Scientist: Our target is the GST N-terminal domain-containing protein from Lottia gigantea.
Target sequence: MPKYTYYYFNIRGRGELPRLIFAAAGVQYENKRLEFADWPKLKEEAPLGSLPILDIDGKKYPESIPISRYLAREFGLDGKNNIEKLQTDVIVEECIQIREDQFNAHFEKDETIKAEKQKKLTETTLPKILGFIEKALSENARGNGFVVGNQVGY
Starting binder: KKKKKKKLKKKMKKVVDKAMEEIKSKKNKNPGSNFVMLFLMDLILSPDDDDDDDEDTIKIVEIIMKALERLLKFF

This is the structural model for those sequences.
Amino acid sequence: MPKYTYYYFNIRGRGELPRLIFAAAGVQYENKRLEFADWPKLKEEAPLGSLPILDIDGKKYPESIPISRYLAREFGLDGKNNIEKLQTDVIVEECIQIREDQFNAHFEKDETIKAEKQKKLTETTLPKILGFIEKALSENARGNGFVVGNQVGY
Amino acid sequence: KKKKKKKLKKKMKKVVDKAMEEIKSKKNKNPGSNFVMLFLMDLILSPDDDDDDDEDTIKIVEIIMKALERLLKFF
């Protein structure tokens, strides 16, 4: 088992998903919750000068989504074959879109544009993407696999 | 409103705890479904406590949480 050390600030933000994956898998890791005063020292060793970072056996890897995908694969939380991995990746890309749209709306300074972004998110983006996810996962729970056809590859 | 936010946080904790239990039990035939559920949990948890006075943020989180609740009925 590799030695895992995870670095992020002591907030949830963009750093929470890897922590959730570790918890779900029951895998031990060092959860380093940094104060801002601690960051400058680590930043010198950070591959892109940013957080989060996952250290695997002494080597540091950046970017929260790639880290999360890696952990999911290692802990048996990914599709079992290439078609199932494709289906999972499609849904992950849609979840990333929701996350980015939330951030874009939240930090928009123009009140009119902010309202337009939030309306699109609640009335268009979320119903479309969540509807797709719910259909895909409900069909999978019934043994049909992800939505695309009657057979799952492998 | 503070009362609506407090109710939302209480319900969020119940939903997140339930979803985590289902993922740990590994009853789902497709492990990728578990990762997607973890991502949905992250989306409702990502707003930190200081971001919560925005009614539109609360509405967005409620929509996602209700989707997660519906998904749990299939486990």

Colleague: The structures are computed, and each change in binding we discuss is a model's prediction, not something anyone has observed.

Scientist: Begin with F35L, in helix 2 of the binder. What consequence does it have for binding to the target?

Colleague: None to speak of; predicted binding is about unchanged, so F35 stays. F35 packs against the target's I21, S68, R69, A72, L77 and V92. L35 reaches fewer of them, keeping A72 and V92 and adding T88. Leucine is smaller but still hydrophobic, which may be enough for this largely greasy patch.

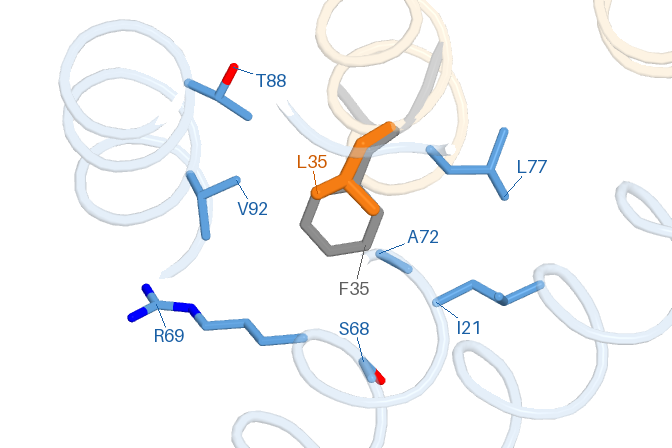
Close-up of F35L, with the old side chain in gray, the new one in orange, and target residues I21, S68, R69, A72, L77, T88 and V92 in blue. Only one of the repeated predictions is pictured each time, with dashes for its possible hydrogen bonds; the text follows the consensus of the predictions, so the two can differ.

Scientist: Next is G32M, near the start of helix 2. Is it true that this swap would leave binding to the target unaffected?

Colleague: No, binding is predicted to rise, and M32 is carried forward in the running best. G32 has no side chain to offer and only grazes the target around L77, D78, G79, T88 and F146. M32 lies against the target's E84, Q87 and L137. The likely benefit is new hydrophobic surface where there was almost none. Elsewhere the contacts shift a little: the binder's M20 now also meets the target's L20, while its L40 loses I133.

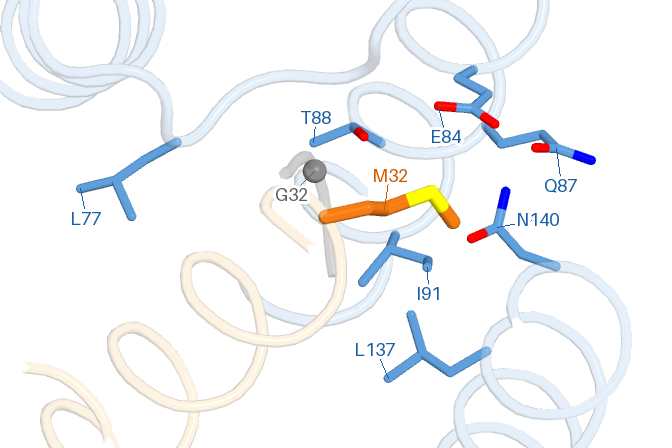
Close-up of G32M with target residues L77, E84, Q87, T88, I91, L137 and N140.

Scientist: Now a pair, N30Y/L38I: N30 in the loop before helix 2, L38 within that helix. Which describes the design better, a stronger binder than the running best or a weaker one?

Colleague: A weaker one, by prediction, so neither swap is kept. N30 hydrogen-bonds to the target's N140; Y30 gives that up and packs on A141 instead. I38 touches the same target residues as L38 did: L20, I21 and A24. The lost hydrogen bond is a plausible cost, but the two swaps came together, so the drop can't be pinned on either.

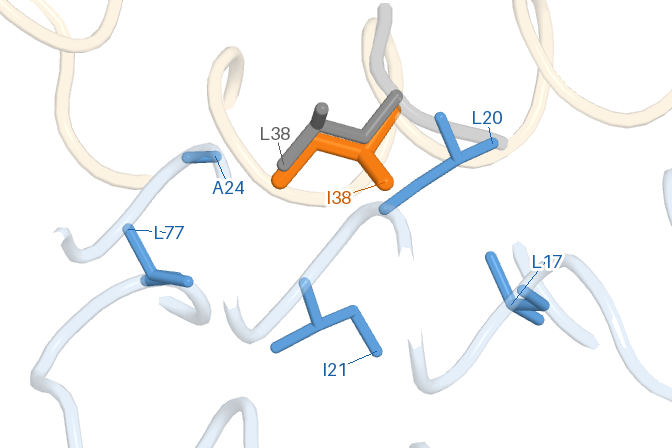
Close-up of L38I with target residues L17, L20, I21, A24 and L77.

Scientist: Take M20W, in helix 1 of the binder. Better, worse or tie?

Colleague: Worse, and by a large predicted margin; M20 stays. Oddly, W20 still packs on the same target residues as M20: L20, A23 and A24. The losses are among its neighbors. The binder's K24 no longer rests on A24, F35 leaves R69, and M41 leaves L20. Tryptophan is much bulkier than methionine, so it may crowd this spot, though the contacts alone don't account for so large a fall.

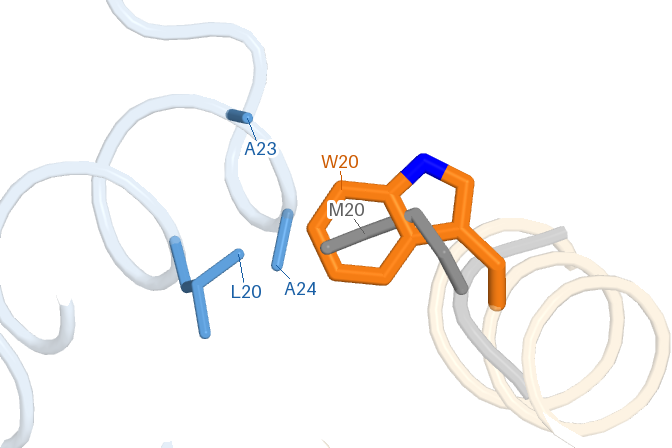
Close-up of M20W with target residues L20, A23 and A24.

Scientist: What about K3E/I60Q, with K3 in helix 1 and I60 in helix 3? Is that design a stronger binder?

Colleague: No, it's predicted to bind about as well as the running best, which stands. Position 3 has no lasting contact with the target, before or after. I60 packs on the target's Q102, Q118, L121 and L126. Q60 keeps the two leucines and hydrogen-bonds to Q102 and Q118. Those polar contacts may make up for the hydrophobic surface given away.

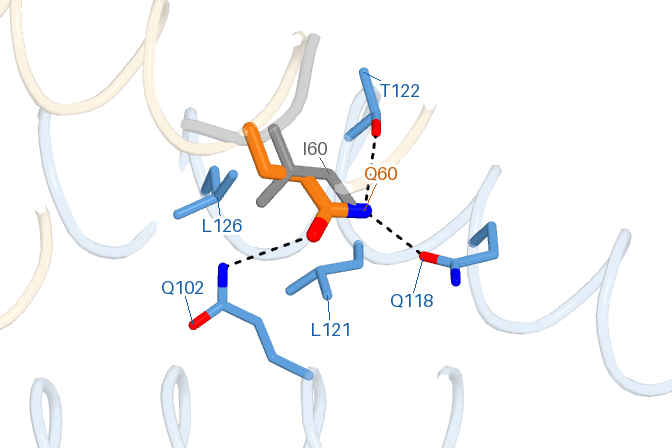
Close-up of I60Q with target residues Q102, Q118, L121, T122 and L126.

Scientist: D50L next, toward the end of helix 2. What consequence does it have?

Colleague: Hardly any; the model expects equivalent binding, and D50 is retained. D50 makes no steady contact with the target, whereas L50 packs on H106 and F107. Nearby, the binder's D48 forms a salt bridge with R12, and the side chain of D49 hydrogen-bonds to the backbone of G13. That looks like a gain on paper, and the contacts don't say why the prediction stays level.

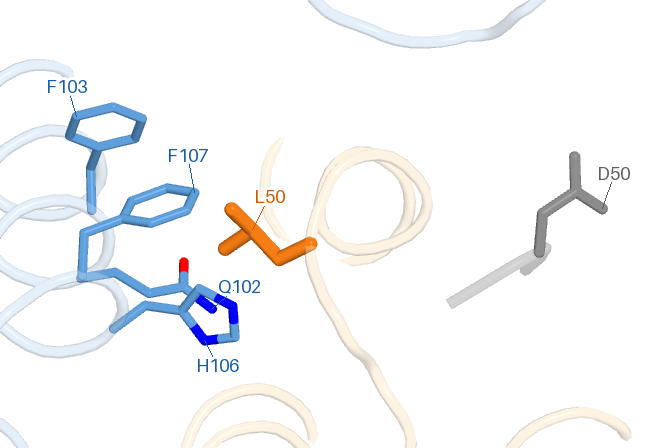
Close-up of D50L, the old binder laid onto the new pose, with target residues Q102, F103, H106 and F107.

Scientist: Then L45Y/R70P, one swap in helix 2 and one in helix 3. Would binding be left unaffected?

Colleague: No, it is predicted to drop a long way, and both swaps are dropped. The backbone of L45 hydrogen-bonds to the target's R12 while its side chain packs on L20. Y45 loses both and packs on R12 instead. R70 holds a salt bridge with the target's E134; P70, which carries no charge, only brushes it. Each swap removes something, so the pair can't show which one matters more.

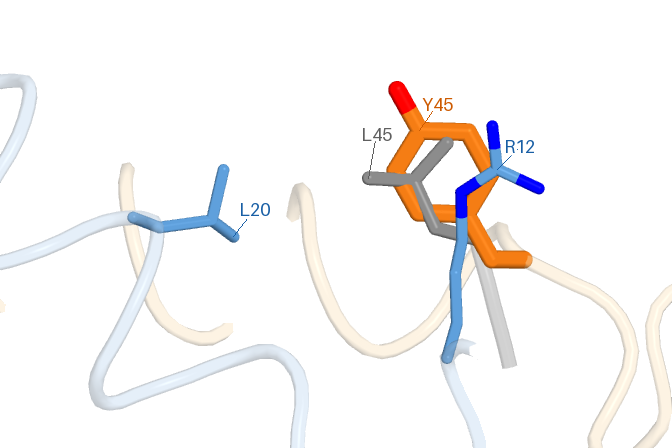
Close-up of L45Y with target residues R12 and L20.

Scientist: Consider F35Q/L71R, in helices 2 and 3. Stronger than the running best, or weaker?

Colleague: Weaker, according to the model, so F35 and L71 remain. Q35 hydrogen-bonds to D78 and, through its side chain, to the backbone of L77, but it lets go of the target's I21, R69, A72 and V92. R71 adds a salt bridge with E134 and still packs on L137. A polar glutamine probably suits the greasy part of that patch poorly, though the result belongs to both swaps.

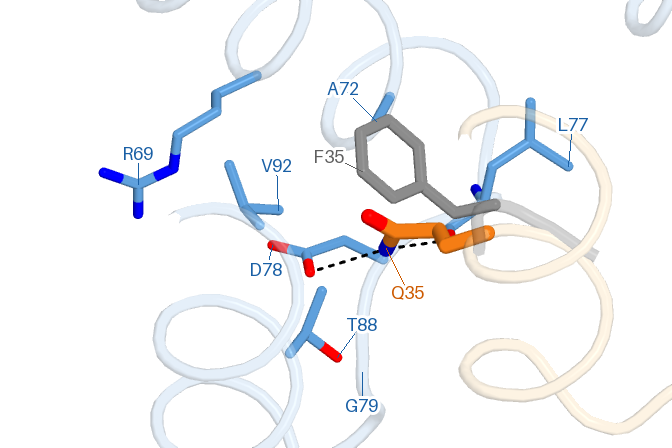
Close-up of F35Q with target residues R69, A72, L77, D78, G79, T88 and V92.

Scientist: How would you tag D48Y/D56T, with D48 in helix 2 and D56 at the start of helix 3: better, worse or tie?

Colleague: A predicted tie, so both aspartates stay. In the running best D48 merely skims the target's R12, and Y48 finds no steady partner. T56 still packs on Q118, as D56 did, and adds a hydrogen bond to it. Meanwhile the side chain of the binder's D49 picks up hydrogen bonds to the backbone of R12 and G13, which may cover for the missing acid at 48.

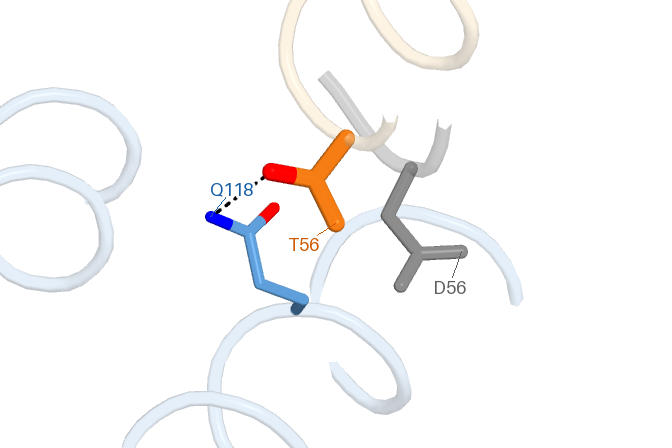
Close-up of D56T with the target residue Q118.

Scientist: F39L, in the middle of helix 2. Is it a stronger binder?

Colleague: No, about equal in the prediction, and F39 is kept. F39 packs on the target's L17, I65, V92 and C95. L39 gives up only I65. As at position 35, a smaller hydrophobic side chain seems to do. Around it, the binder's S46 gains a hydrogen bond to R99, while F35 loses V92 and F74 loses S138.

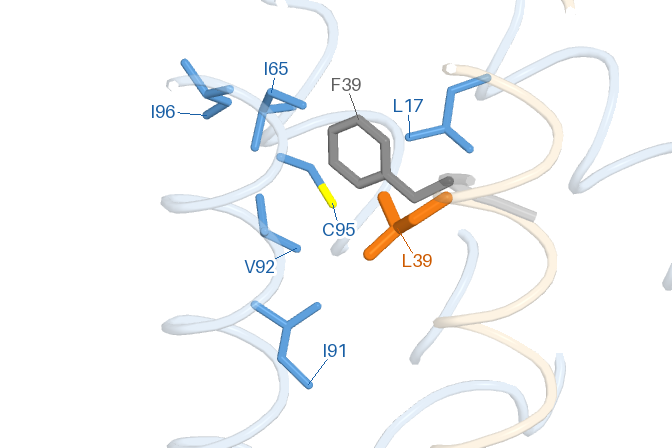
Close-up of F39L with target residues L17, I65, I91, V92, C95 and I96.

Scientist: The same position with a different residue, plus one in helix 1: I23A/F39Y. What does that do to binding?

Colleague: It becomes much weaker in the model's view, so the running best is unchanged. Position 23 only grazes the target's A24, as isoleucine or as alanine. Y39 lists the same four partners as F39. What differs is a polar hydroxyl brought into a mostly hydrophobic spot, and that may be the cost. Still, the contacts don't show it, and I23A was never tried alone.

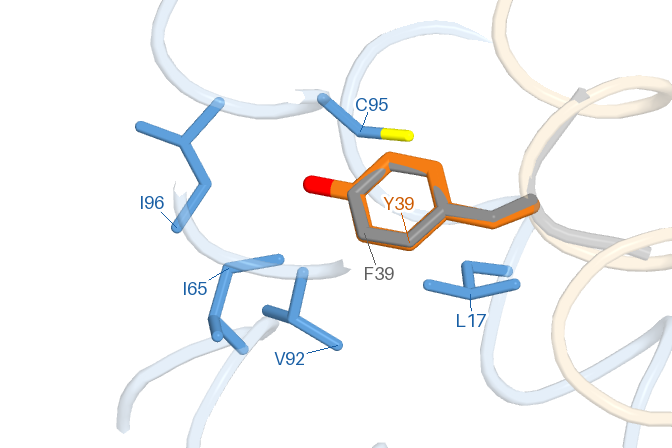
Close-up of F39Y with target residues L17, I65, V92, C95 and I96.

Scientist: And K24W/V36F, in helices 1 and 2? Would binding stay as it is?

Colleague: No, a large drop is predicted, and neither swap is adopted. F36 actually touches more of the target than V36: I91 and L137 as before, plus C95, L130 and I133. W24, though, only skims A23 to G26, where K24 had packed on A24. The binder's F35 also loses R69 and L77, and M41 loses L20. Two larger side chains may disturb the fit around them, but the pair doesn't say which is to blame.

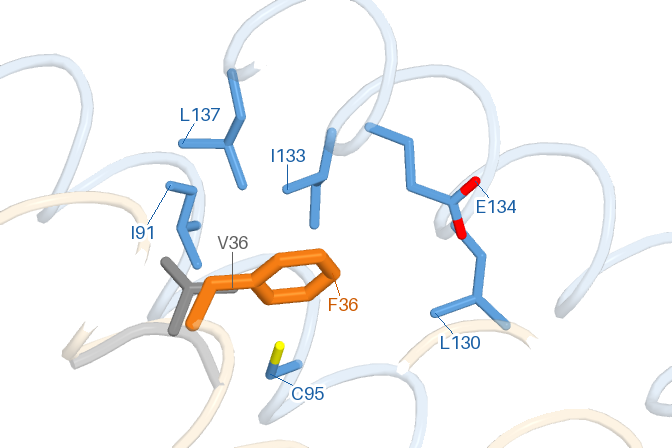
Close-up of V36F with target residues I91, C95, L130, I133, E134 and L137.

Scientist: D42F/D50L puts two hydrophobic residues into helix 2. A stronger binder than the running best, or a weaker one?

Colleague: A stronger one, by prediction, and both swaps are carried forward alongside M32. D42 packs on the target's L17 and has a salt bridge with R99. F42 loses the charge pairing but spreads over R14, E16, L17 and R99. L50 packs on Q102, F103, H106 and F107. D50L alone came out level earlier, so the gain probably depends on F42, either by itself or together with L50. A broad aromatic ring can cover both L17 and the arginine side chains.

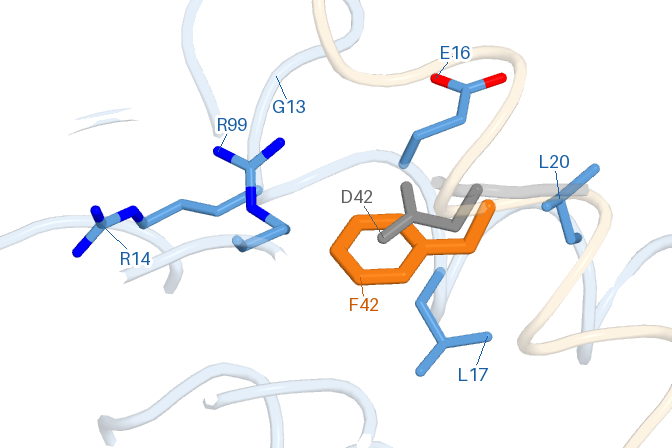
Close-up of D42F with target residues G13, R14, E16, L17, L20 and R99.

Scientist: With that new background, how do you tag F39L: better, worse or tie?

Colleague: Tie again, as predicted, so F39 stays. L39 once more keeps the target's L17, V92 and C95 and misses I65. The binder's F35 regains L77, while K27 loses its hydrogen bond to the backbone of A25 and L71 loses E134. Leucine appears to be an adequate hydrophobic substitute here on either background.

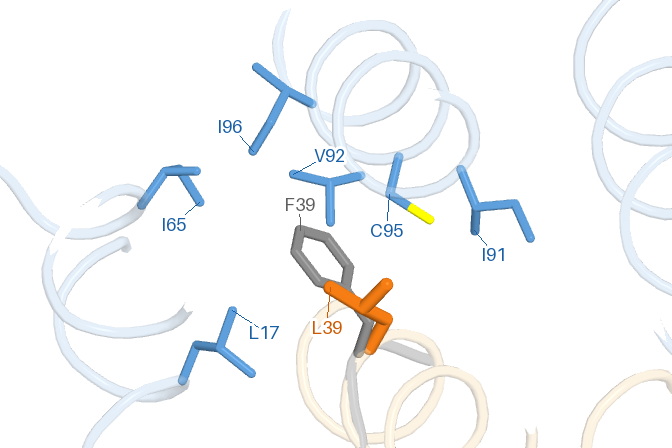
Close-up of F39L with target residues L17, I65, I91, V92, C95 and I96.

Scientist: I60Q, this time without K3E. Is it a stronger binder?

Colleague: No, the model rates it about the same, and I60 remains. As before, Q60 hydrogen-bonds to the target's Q102 and Q118 and still packs on L121 and L126. This spot has both polar and greasy neighbors, which may be why either side chain is accepted.

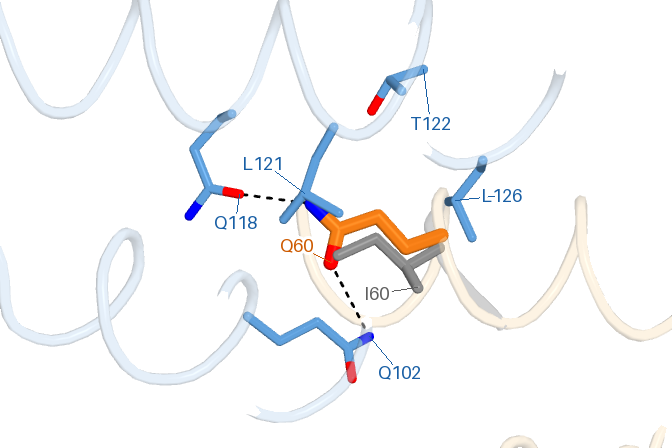
Close-up of I60Q with target residues Q102, Q118, L121, T122 and L126.

Scientist: What consequence does N30Y/F35M have, one swap in the loop and one in helix 2?

Colleague: Binding is predicted to weaken, so both are left out. N30 is now only glancing at N140, and Y30 packs on the target's F146. M35 holds I21, A72 and T88 but loses R69 and V92. The binder's D52 also loses its salt bridge with R12. Methionine lacks phenylalanine's flat ring and may fill the patch less well, but N30Y is mixed into this result too.

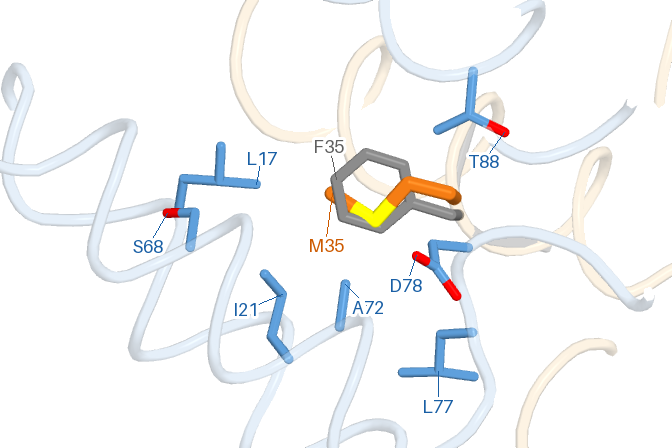
Close-up of F35M with target residues L17, I21, S68, A72, L77, D78 and T88.

Scientist: And S46N, near the end of helix 2? Is binding unaffected?

Colleague: No, it is expected to drop, and S46 is kept. S46 packs on the target's G13 and hydrogen-bonds to R99. N46 still packs on G13 and its side chain hydrogen-bonds to the backbone there, but the link to R99 is gone. The binder's L45 also leaves E16, and D49 leaves G13. With a single swap, the drop does belong to position 46; losing R99 is a likely part of it.

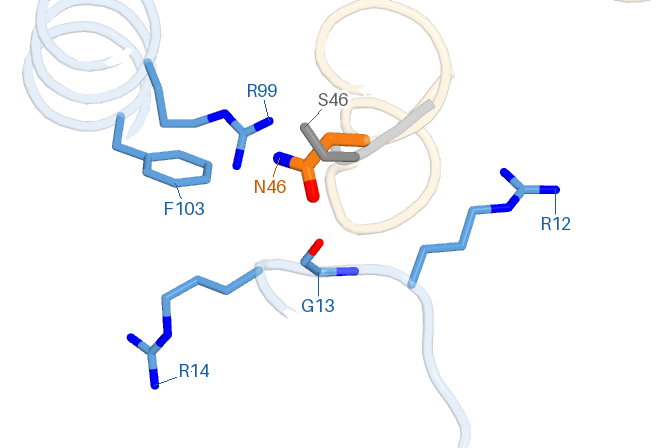
Close-up of S46N with target residues R12, G13, R14, R99 and F103.

Scientist: So which design comes out on top overall?

Colleague: The one carrying G32M, D42F and D50L, predicted to bind far more strongly than the start.
Final binder: KKKKKKKLKKKMKKVVDKAMEEIKSKKNKNPMSNFVMLFLMFLILSPDDLDDDDEDTIKIVEIIMKALERLLKFF

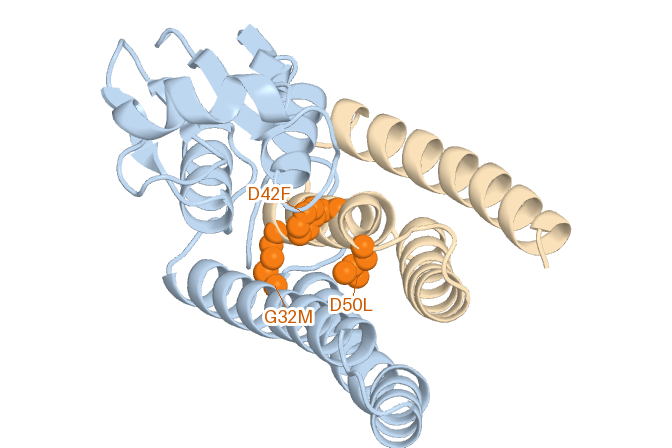
The whole final complex, target in pale blue and binder in pale orange, with the side chains that differ from the start as orange spheres.

Scientist: What does this target want from a binder, then?

Colleague: The predictions favor a hydrophobic helix 2 at the center. Positions 35 and 39 sit against the target's I21, A72, V92, L17 and C95. Phenylalanine serves at both, and leucine tied at each. Glutamine or methionine at 35 and tyrosine at 39 appear only in weaker pairs, so they are suspects, not proven faults. Methionine at 32 is the clearest single gain, and phenylalanine at 42 looks useful over L17, R14 and R99. Leucine at 50 is acceptable, but showed no gain alone.

Scientist: And the polar contacts?

Colleague: The target's R12 and R99 offer positive charge, and the binder meets them with D48, D49, D52 and S46. Serine at 46 is favored over asparagine. D48 seems replaceable, at least when swapped along with D56. Keeping leucine at 45 and arginine at 70, opposite E134, looks prudent, since losing both together cost a lot.

Scientist: Helix 3 and helix 1?

Colleague: On helix 3, I63, I64, A67, L71 and F74 line a greasy strip running from the target's T122 to A141, and position 60 takes isoleucine or glutamine equally well. On helix 1, the model disfavors tryptophan at 20 in place of methionine, and tryptophan at 24 appears in another poor pair. In the loop, tyrosine at 30 was in two weaker pairs, so asparagine is the safer choice there. The broad lesson is to add hydrophobic surface where the binder leaves a gap, and to be wary of bulk or polarity where the fit is already close.